The target is a bacterial Hpt domain-containing protein.

Target sequence: MSTWTPDDSLVPLDQDHLDVMTDGDREFAAELIEMYRIDTRQRLEILRTALDGMDWERVEREAHTIKGASSNVGTSLVRSVAFELEKLGHSASMDGAGQLLEQLIQEFARAEEALQAWLSRE

Starting minibinder sequence: SEFEKLAESYLNILKALGSKAAQKQLIKDYEEIKENVSPDDEEKQIRLLKQKMAEILLSYGDN

Computed backbone of the complex, before any changes:
Amino acid sequence: MSTWTPDDSLVPLDQDHLDVMTDGDREFAAELIEMYRIDTRQRLEILRTALDGMDWERVEREAHTIKGASSNVGTSLVRSVAFELEKLGHSASMDGAGQLLEQLIQEFARAEEALQAWLSRE
Amino acid sequence: SEFEKLAESYLNILKALGSKAAQKQLIKDYEEIKENVSPDDEEKQIRLLKQKMAEILLSYGDN
Repeated sequence: MSTWTPDDSLVPLDQDHLDVMTDGDREFAAELIEMYRIDTRQRLEILRTALDGMDWERVEREAHTIKGASSNVGTSLVRSVAFELEKLGHSASMDGAGQLLEQLIQEFARAEEALQAWLSRE
Repeated sequence: SEFEKLAESYLNILKALGSKAAQKQLIKDYEEIKENVSPDDEEKQIRLLKQKMAEILLSYGDN
């Protein structure tokens, strides 16, 4: 069983991307980040249940949504791990799925820290 | 108007992201806000548009 790791150049948060997406609007940025945190936390819980039940369609769909939201917010490591989990859901494969979910949870925690730090600037 | 300028800015962002579905959703949301909120209450128009844009960014992604 091979272990996948993300591209070494990826960061928990692409700050330039988030700067562009929010265009200096601090209230919008705070709302977007809070909605992202709540939505992603809920989807991670659904993913755990879906993996336990081998509900591969749900694994794929939830991972796909996390990937898309993360792409737009700039949480590049979360996006990268979510993409790998989406591919496993698509192929209905258990190989490394539990490890990928734990990695996704870890990268989401790192992303949350980076997002809060970014929001706290000025 | 600031409402119209914000909608144009958001549309340009979504165009740069390449999500045609997100663009269509933003236009739909913009028109609904125009129909349901008085143009005299521009603050409400802007607040609702920001909420819709955040929802779009979390629902439409990397396609």

Every structure and outcome here is a computed prediction, and none comes from a binding measurement.

## Mutant 1

With p.Tyr10Phe and p.Asp62Glu present, the binder's hold on the target is predicted to tighten. Tyr10, in the binder's helix 1, only grazes target Asp25 and Phe28, whereas phenylalanine packs against Phe28. In the binder's terminal loop, the longer Glu62 keeps aspartate's salt bridge to target Arg79 and adds one to Lys67. Either mutation could account for the gain, and both enter the parent.

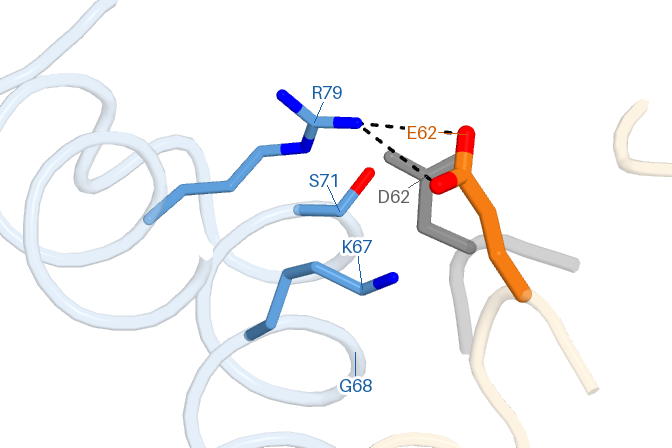
Close-up of p.Asp62Glu with target Lys67, Gly68, Ser71 and Arg79, showing the old side chain in gray, the new one in orange and target residues in blue. In every panel, a dashed line is a polar contact in that particular model; the text counts only contacts that most of the models share.

## Mutant 2

For this binder, p.Met53Arg is predicted to hinder binding severely. Met53, in helix 3, packs against target Phe28, and with arginine no reliable complex emerges. A charge is probably hard to accommodate at this hydrophobic contact, so methionine stays.

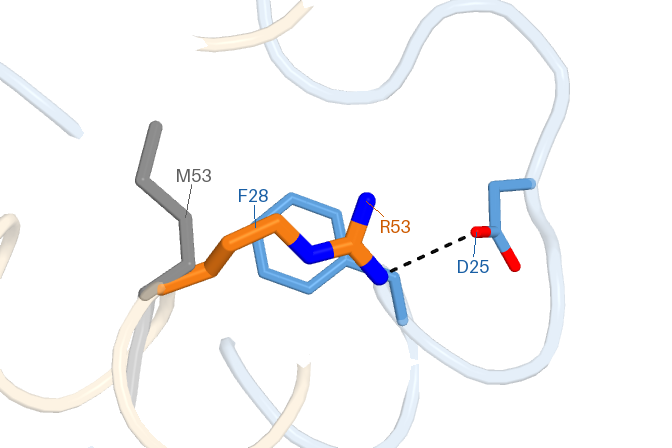
Position of p.Met53Arg relative to target Asp25 and Phe28.

## Mutant 3

As far as predicted binding goes, p.Glu55Phe is roughly neutral. Both side chains lie against target Met35 from helix 3, and the mutant also brings binder Gln51 against target Glu31. The aromatic ring seems to offer little beyond glutamate's own packing, and it is not kept.

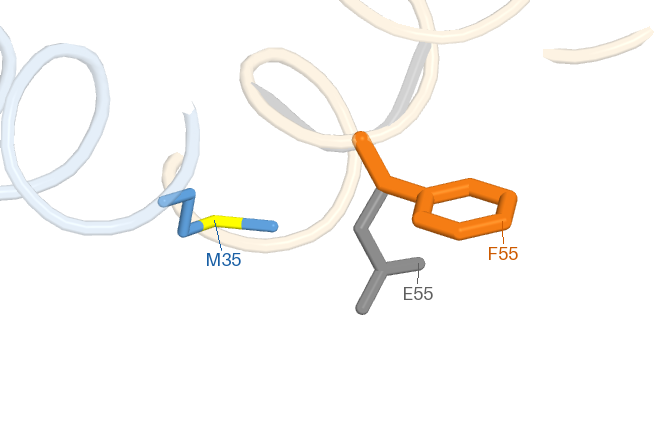
Close-up of p.Glu55Phe with target Met35.

## Mutant 4

The predicted effect of p.Ala54Trp is a large decrease in binding. Ala54, in helix 3, sits against target Leu32 and Met35. Tryptophan also reaches Tyr36, Asp39 and Ala69, but the binder shifts. Its Ile13 trades target Met21 for Phe28, its Lys50 trades salt bridges with target Asp25 and Glu27 for one with Glu31, and its Leu58 meets target Thr65.

The bulky ring apparently makes room by displacing the binder, at a cost the new contacts do not repay. Ala54 stays.

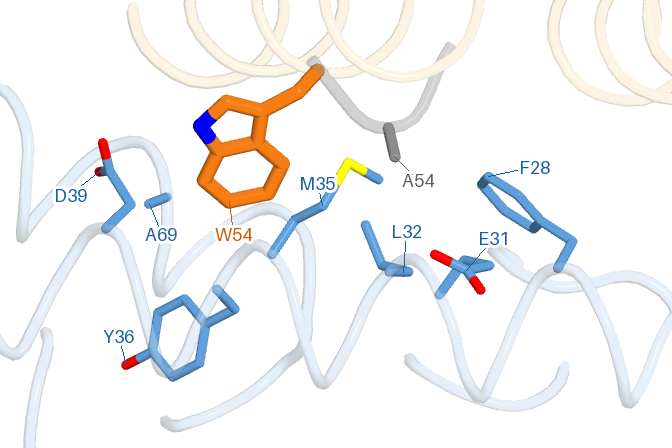
Close-up of p.Ala54Trp with target Phe28, Glu31, Leu32, Met35, Tyr36, Asp39 and Ala69.

## Mutant 5

Where p.Ala54Glu and p.Glu62Asp are made together, predicted affinity falls steeply. No dependable binding arrangement is found, and both are discarded. Glutamate at 54 would press a larger, charged group against target Leu32 and Met35. It is the likelier cause, since the starting design docks with Asp62, but this pair cannot separate the effects.

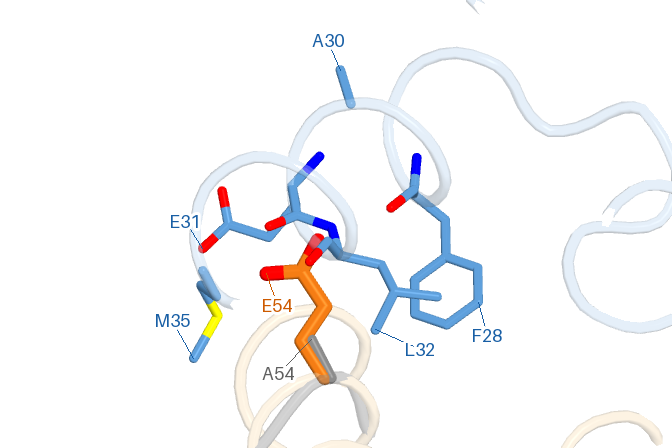
The p.Ala54Glu variant laid onto the parent's pose, with target Phe28, Ala30, Glu31, Leu32 and Met35.

## Mutant 6

With p.Glu2Ala and p.Gln51Arg present, the binder's predicted hold stays about the same. Position 2, in helix 1, has no lasting target contact with either residue. In helix 3, Gln51 only brushes target Glu31 and Met35, while arginine packs against Glu31 and forms a salt bridge with it. Binder Glu62 also gains packing against target Arg79. These additions bring no evident benefit, and the parent is unchanged.

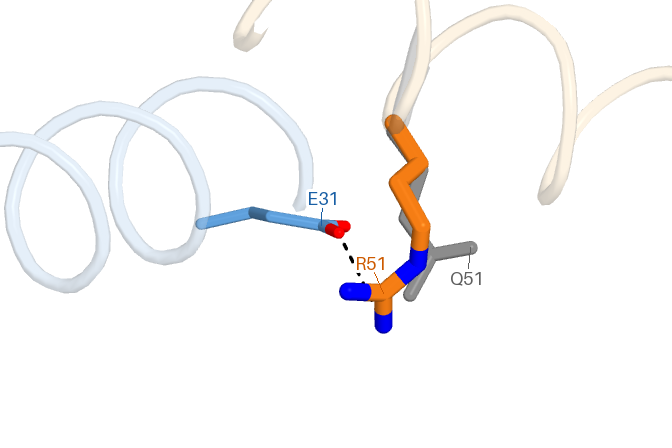
Close-up of p.Gln51Arg with target Glu31.

## Mutant 7

For this binder, p.Leu17Pro is expected to hinder binding. Leu17, in helix 1, rests against target Met21, and proline loses that contact. Proline also lacks the backbone NH needed for helical hydrogen bonding, so it may distort the helix. Leucine stays.

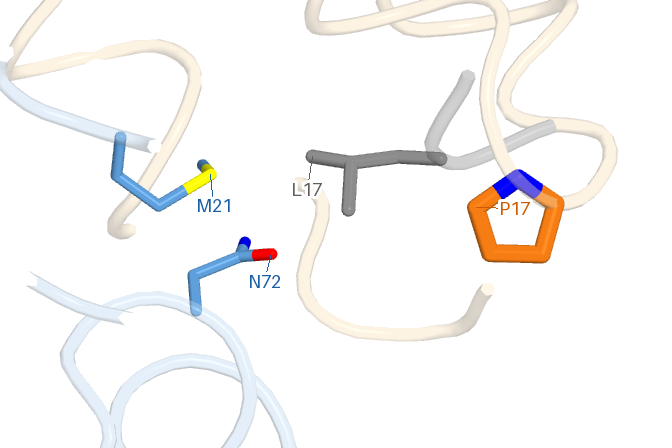
Close-up of p.Leu17Pro with target Met21 and Asn72.

## Mutant 8

For modelled binding, p.Asn63Thr is essentially neutral. The binder's last residue goes from skimming target His64 to having no persistent contact. That light touch appears dispensable, and the mutation is not adopted.

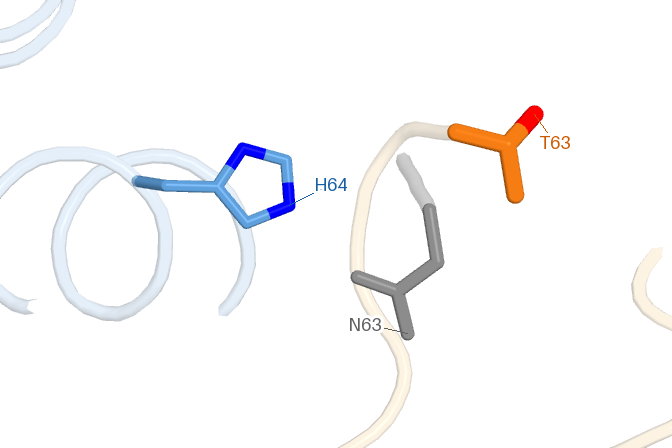
Close-up of p.Asn63Thr with target His64.

## Mutant 9

The predicted change for p.Lys50Thr with p.Asn63Leu is a sharp drop in binding. From helix 3, Lys50 forms salt bridges with target Asp25 and Glu27 and packs against Phe28. Threonine touches Phe28 and Glu31 but has no charge to pair with the acids. Leu63 loses the faint contact with target His64.

Because the previous mutant loses that same contact harmlessly, the missing salt bridges are the more plausible cause. Neither mutation is kept.

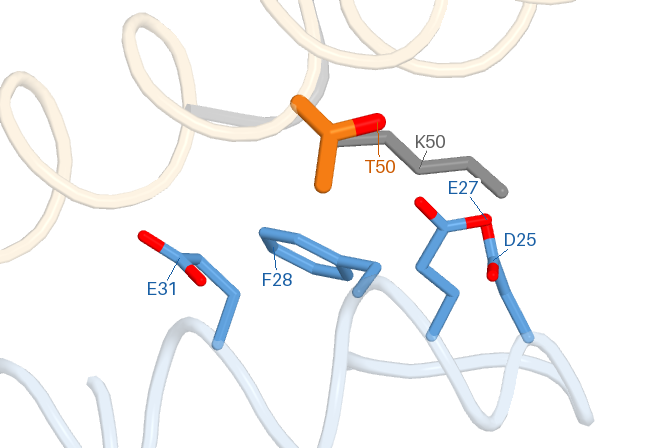
Close-up of p.Lys50Thr with target Asp25, Glu27, Phe28 and Glu31.

## Mutant 10

Where p.Leu58Phe is made, computed affinity drops heavily. Leu58, in helix 3, nestles among target Leu32, Met35, Tyr36 and Ala69, whereas the mutant has no reliable docked structure. Both residues are hydrophobic, so the difficulty is probably the size and shape of the rigid ring. Leucine remains.

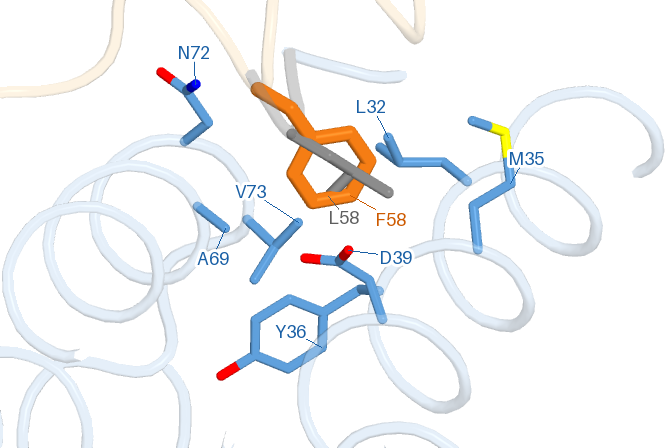
Position of p.Leu58Phe relative to target Leu32, Met35, Tyr36, Asp39, Ala69, Asn72 and Val73.

## Mutant 11

Provided p.Leu6Lys is present, the binder's hold is expected to tighten. Leu6, in helix 1, makes no sustained target contact, but lysine reaches target Asp25 and forms a salt bridge. The gain probably comes from giving an idle position a charge that complements this acidic loop. This mutant becomes the parent.

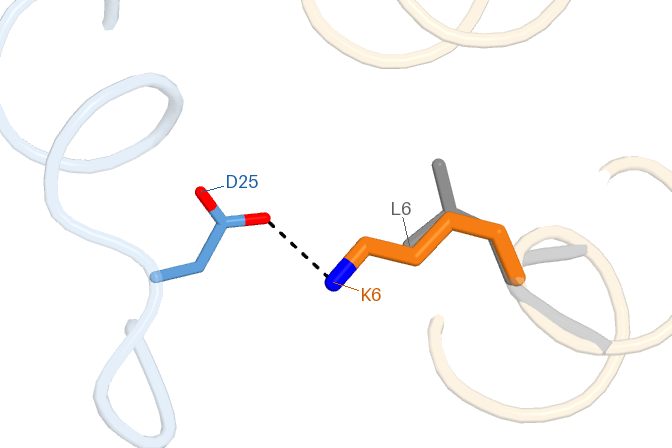
Close-up of p.Leu6Lys with target Asp25.

## Mutant 12

For this binder, p.Leu17Glu is predicted to be about binding-neutral. Glutamate packs against target Met21, as leucine does, presumably through its methylene groups. Unlike proline, it also suits a helix, so contact and backbone shape may matter more here than hydrophobicity. The parent keeps leucine.

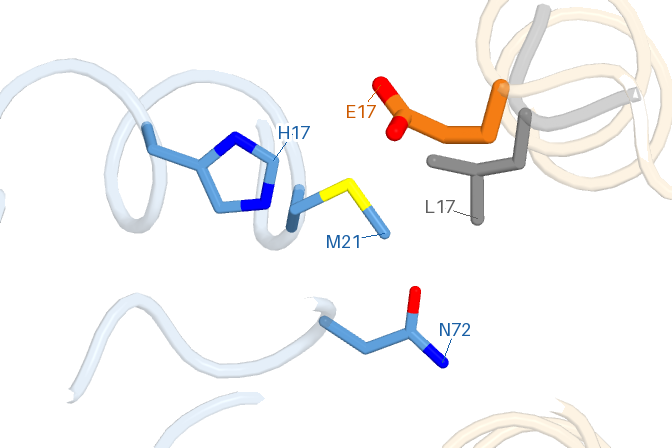
Close-up of p.Leu17Glu with target His17, Met21 and Asn72.

## Mutant 13

As far as predicted binding goes, p.Phe10Tyr with p.Leu17Val is detrimental. Val17 still packs against target Met21, but Tyr10 exchanges phenylalanine's packing on target Phe28 for glancing contact with Asp25 and Phe28. This points toward position 10, although valine, a poorer helix former, could contribute. Both mutations are dropped.

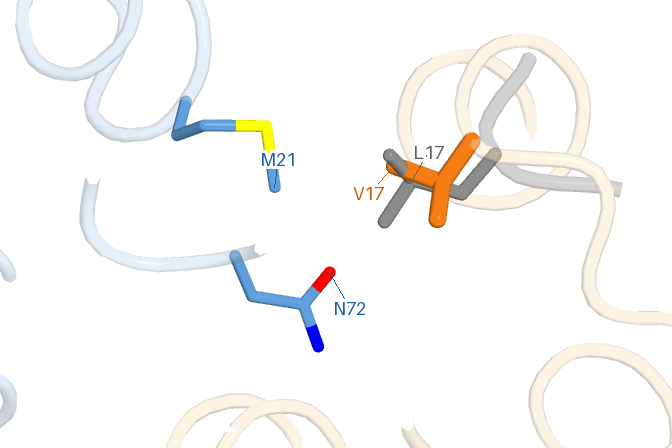
Close-up of p.Leu17Val with target Met21 and Asn72.

## Mutant 14

The predicted effect of p.Met53Arg, now in the Lys6 parent, is again a large decrease in binding. Methionine's packing against target Phe28 gives way to a complex that cannot be placed with confidence. The same result in both parents strengthens the case for a nonpolar residue, and Met53 stays.

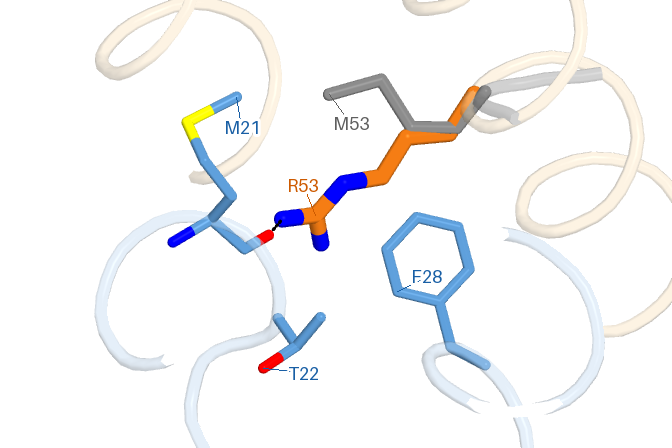
Position of p.Met53Arg relative to target Met21, Thr22 and Phe28.

## Mutant 15

Where p.Glu62Asn is made, predicted affinity is broadly preserved. In this parent, Glu62 no longer shows its earlier salt bridges and only skims target His64, Gly68 and Ser71. Asparagine is similarly loose near Gly68, Ser71, Asn72 and Arg79. The charge on this loop therefore seems optional, though the parent retains glutamate.

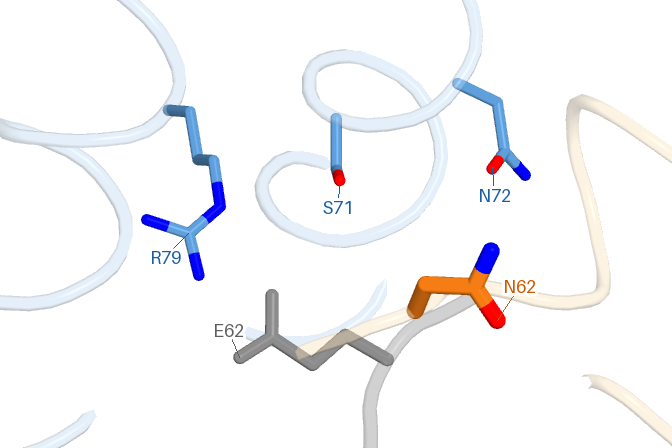
Close-up of p.Glu62Asn with target Ser71, Asn72 and Arg79.

## Mutant 16

With p.Phe10Tyr alone, the binder's hold is predicted to loosen. Packing against target Phe28 again fades to a light touch on Asp25 and Phe28, and new packing of binder Glu62 against target Ser71 and Arg79 does not compensate. Tyrosine's hydroxyl probably keeps the ring from settling.

This isolates the value of Phe10, which stays. It also suggests that position 10 contributes to the gain in mutant 1 and could by itself explain the loss in mutant 13.

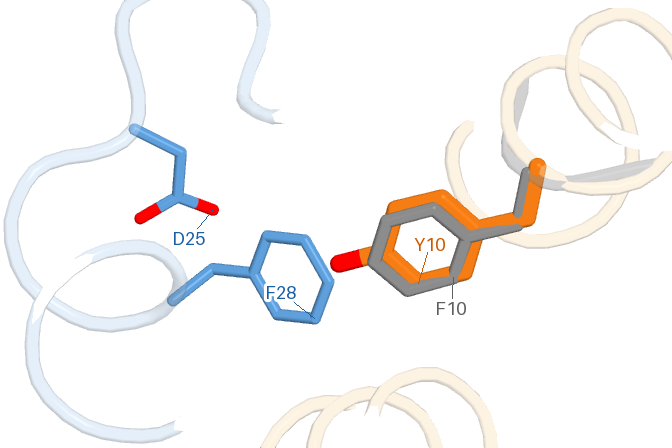
Close-up of p.Phe10Tyr with target Asp25 and Phe28.

## Mutant 17

For this binder, p.Lys50Arg is predicted to help binding. Arginine preserves lysine's salt bridges to target Asp25 and Glu27 and its packing against Phe28, while adding packing against Glu27. Binder Glu62 also settles against target Ser71 and Arg79. The broad guanidinium group probably fits the acidic patch more fully, and the mutation is kept.

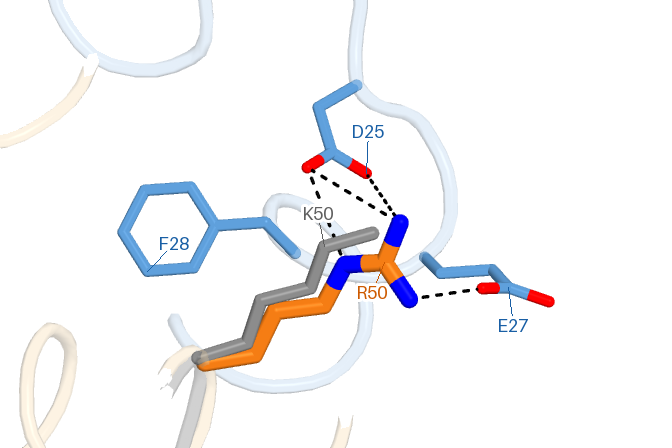
Close-up of p.Lys50Arg with target Asp25, Glu27 and Phe28.

## What the target wants

Mutant 17 is the best design overall, carrying p.Leu6Lys, p.Tyr10Phe, p.Lys50Arg and p.Asp62Glu. Its interface is modelled with confidence, and its predicted binding is far better than the starting design's.

Final sequence: SEFEKKAESFLNILKALGSKAAQKQLIKDYEEIKENVSPDDEEKQIRLLRQKMAEILLSYGEN

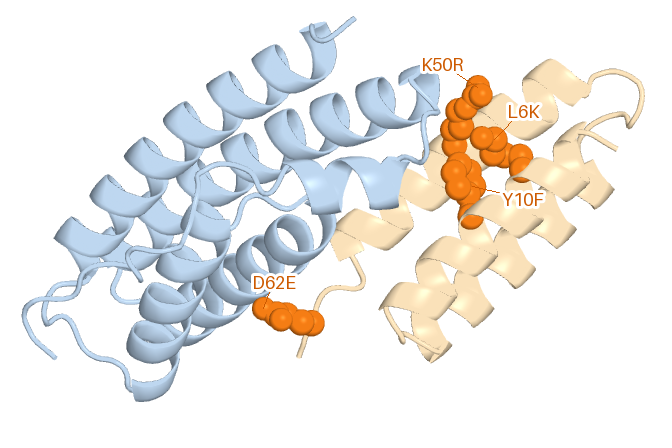
The whole final complex, with the target in pale blue, the binder in pale orange and side chains that differ from the start as orange spheres.

The predictions favor a closely fitted hydrophobic core. Binder Phe10 and Met53 cover target Phe28, a small Ala54 sits against target Leu32 and Met35, and Leu58 fits among those residues, Tyr36 and Ala69. Binder Ile13 and Leu57, neither varied here, pack against target Met21, while binder Leu57 and Tyr60 make backbone hydrogen bonds with target Asn72.

Beside this core, the predictions favor long, positive side chains facing the target's acids: binder Lys6 toward Asp25, and Arg50 toward Asp25 and Glu27. Binder positions 2, 51, 55, 62 and 63 appear more permissive, and 17 accepts leucine or glutamate.

The predictions argue against tyrosine at binder position 10, proline at 17, arginine at 53 and bulky rings at 54 or 58. On the less direct evidence of paired mutations, they also disfavor adding charge at 54 or removing it at 50.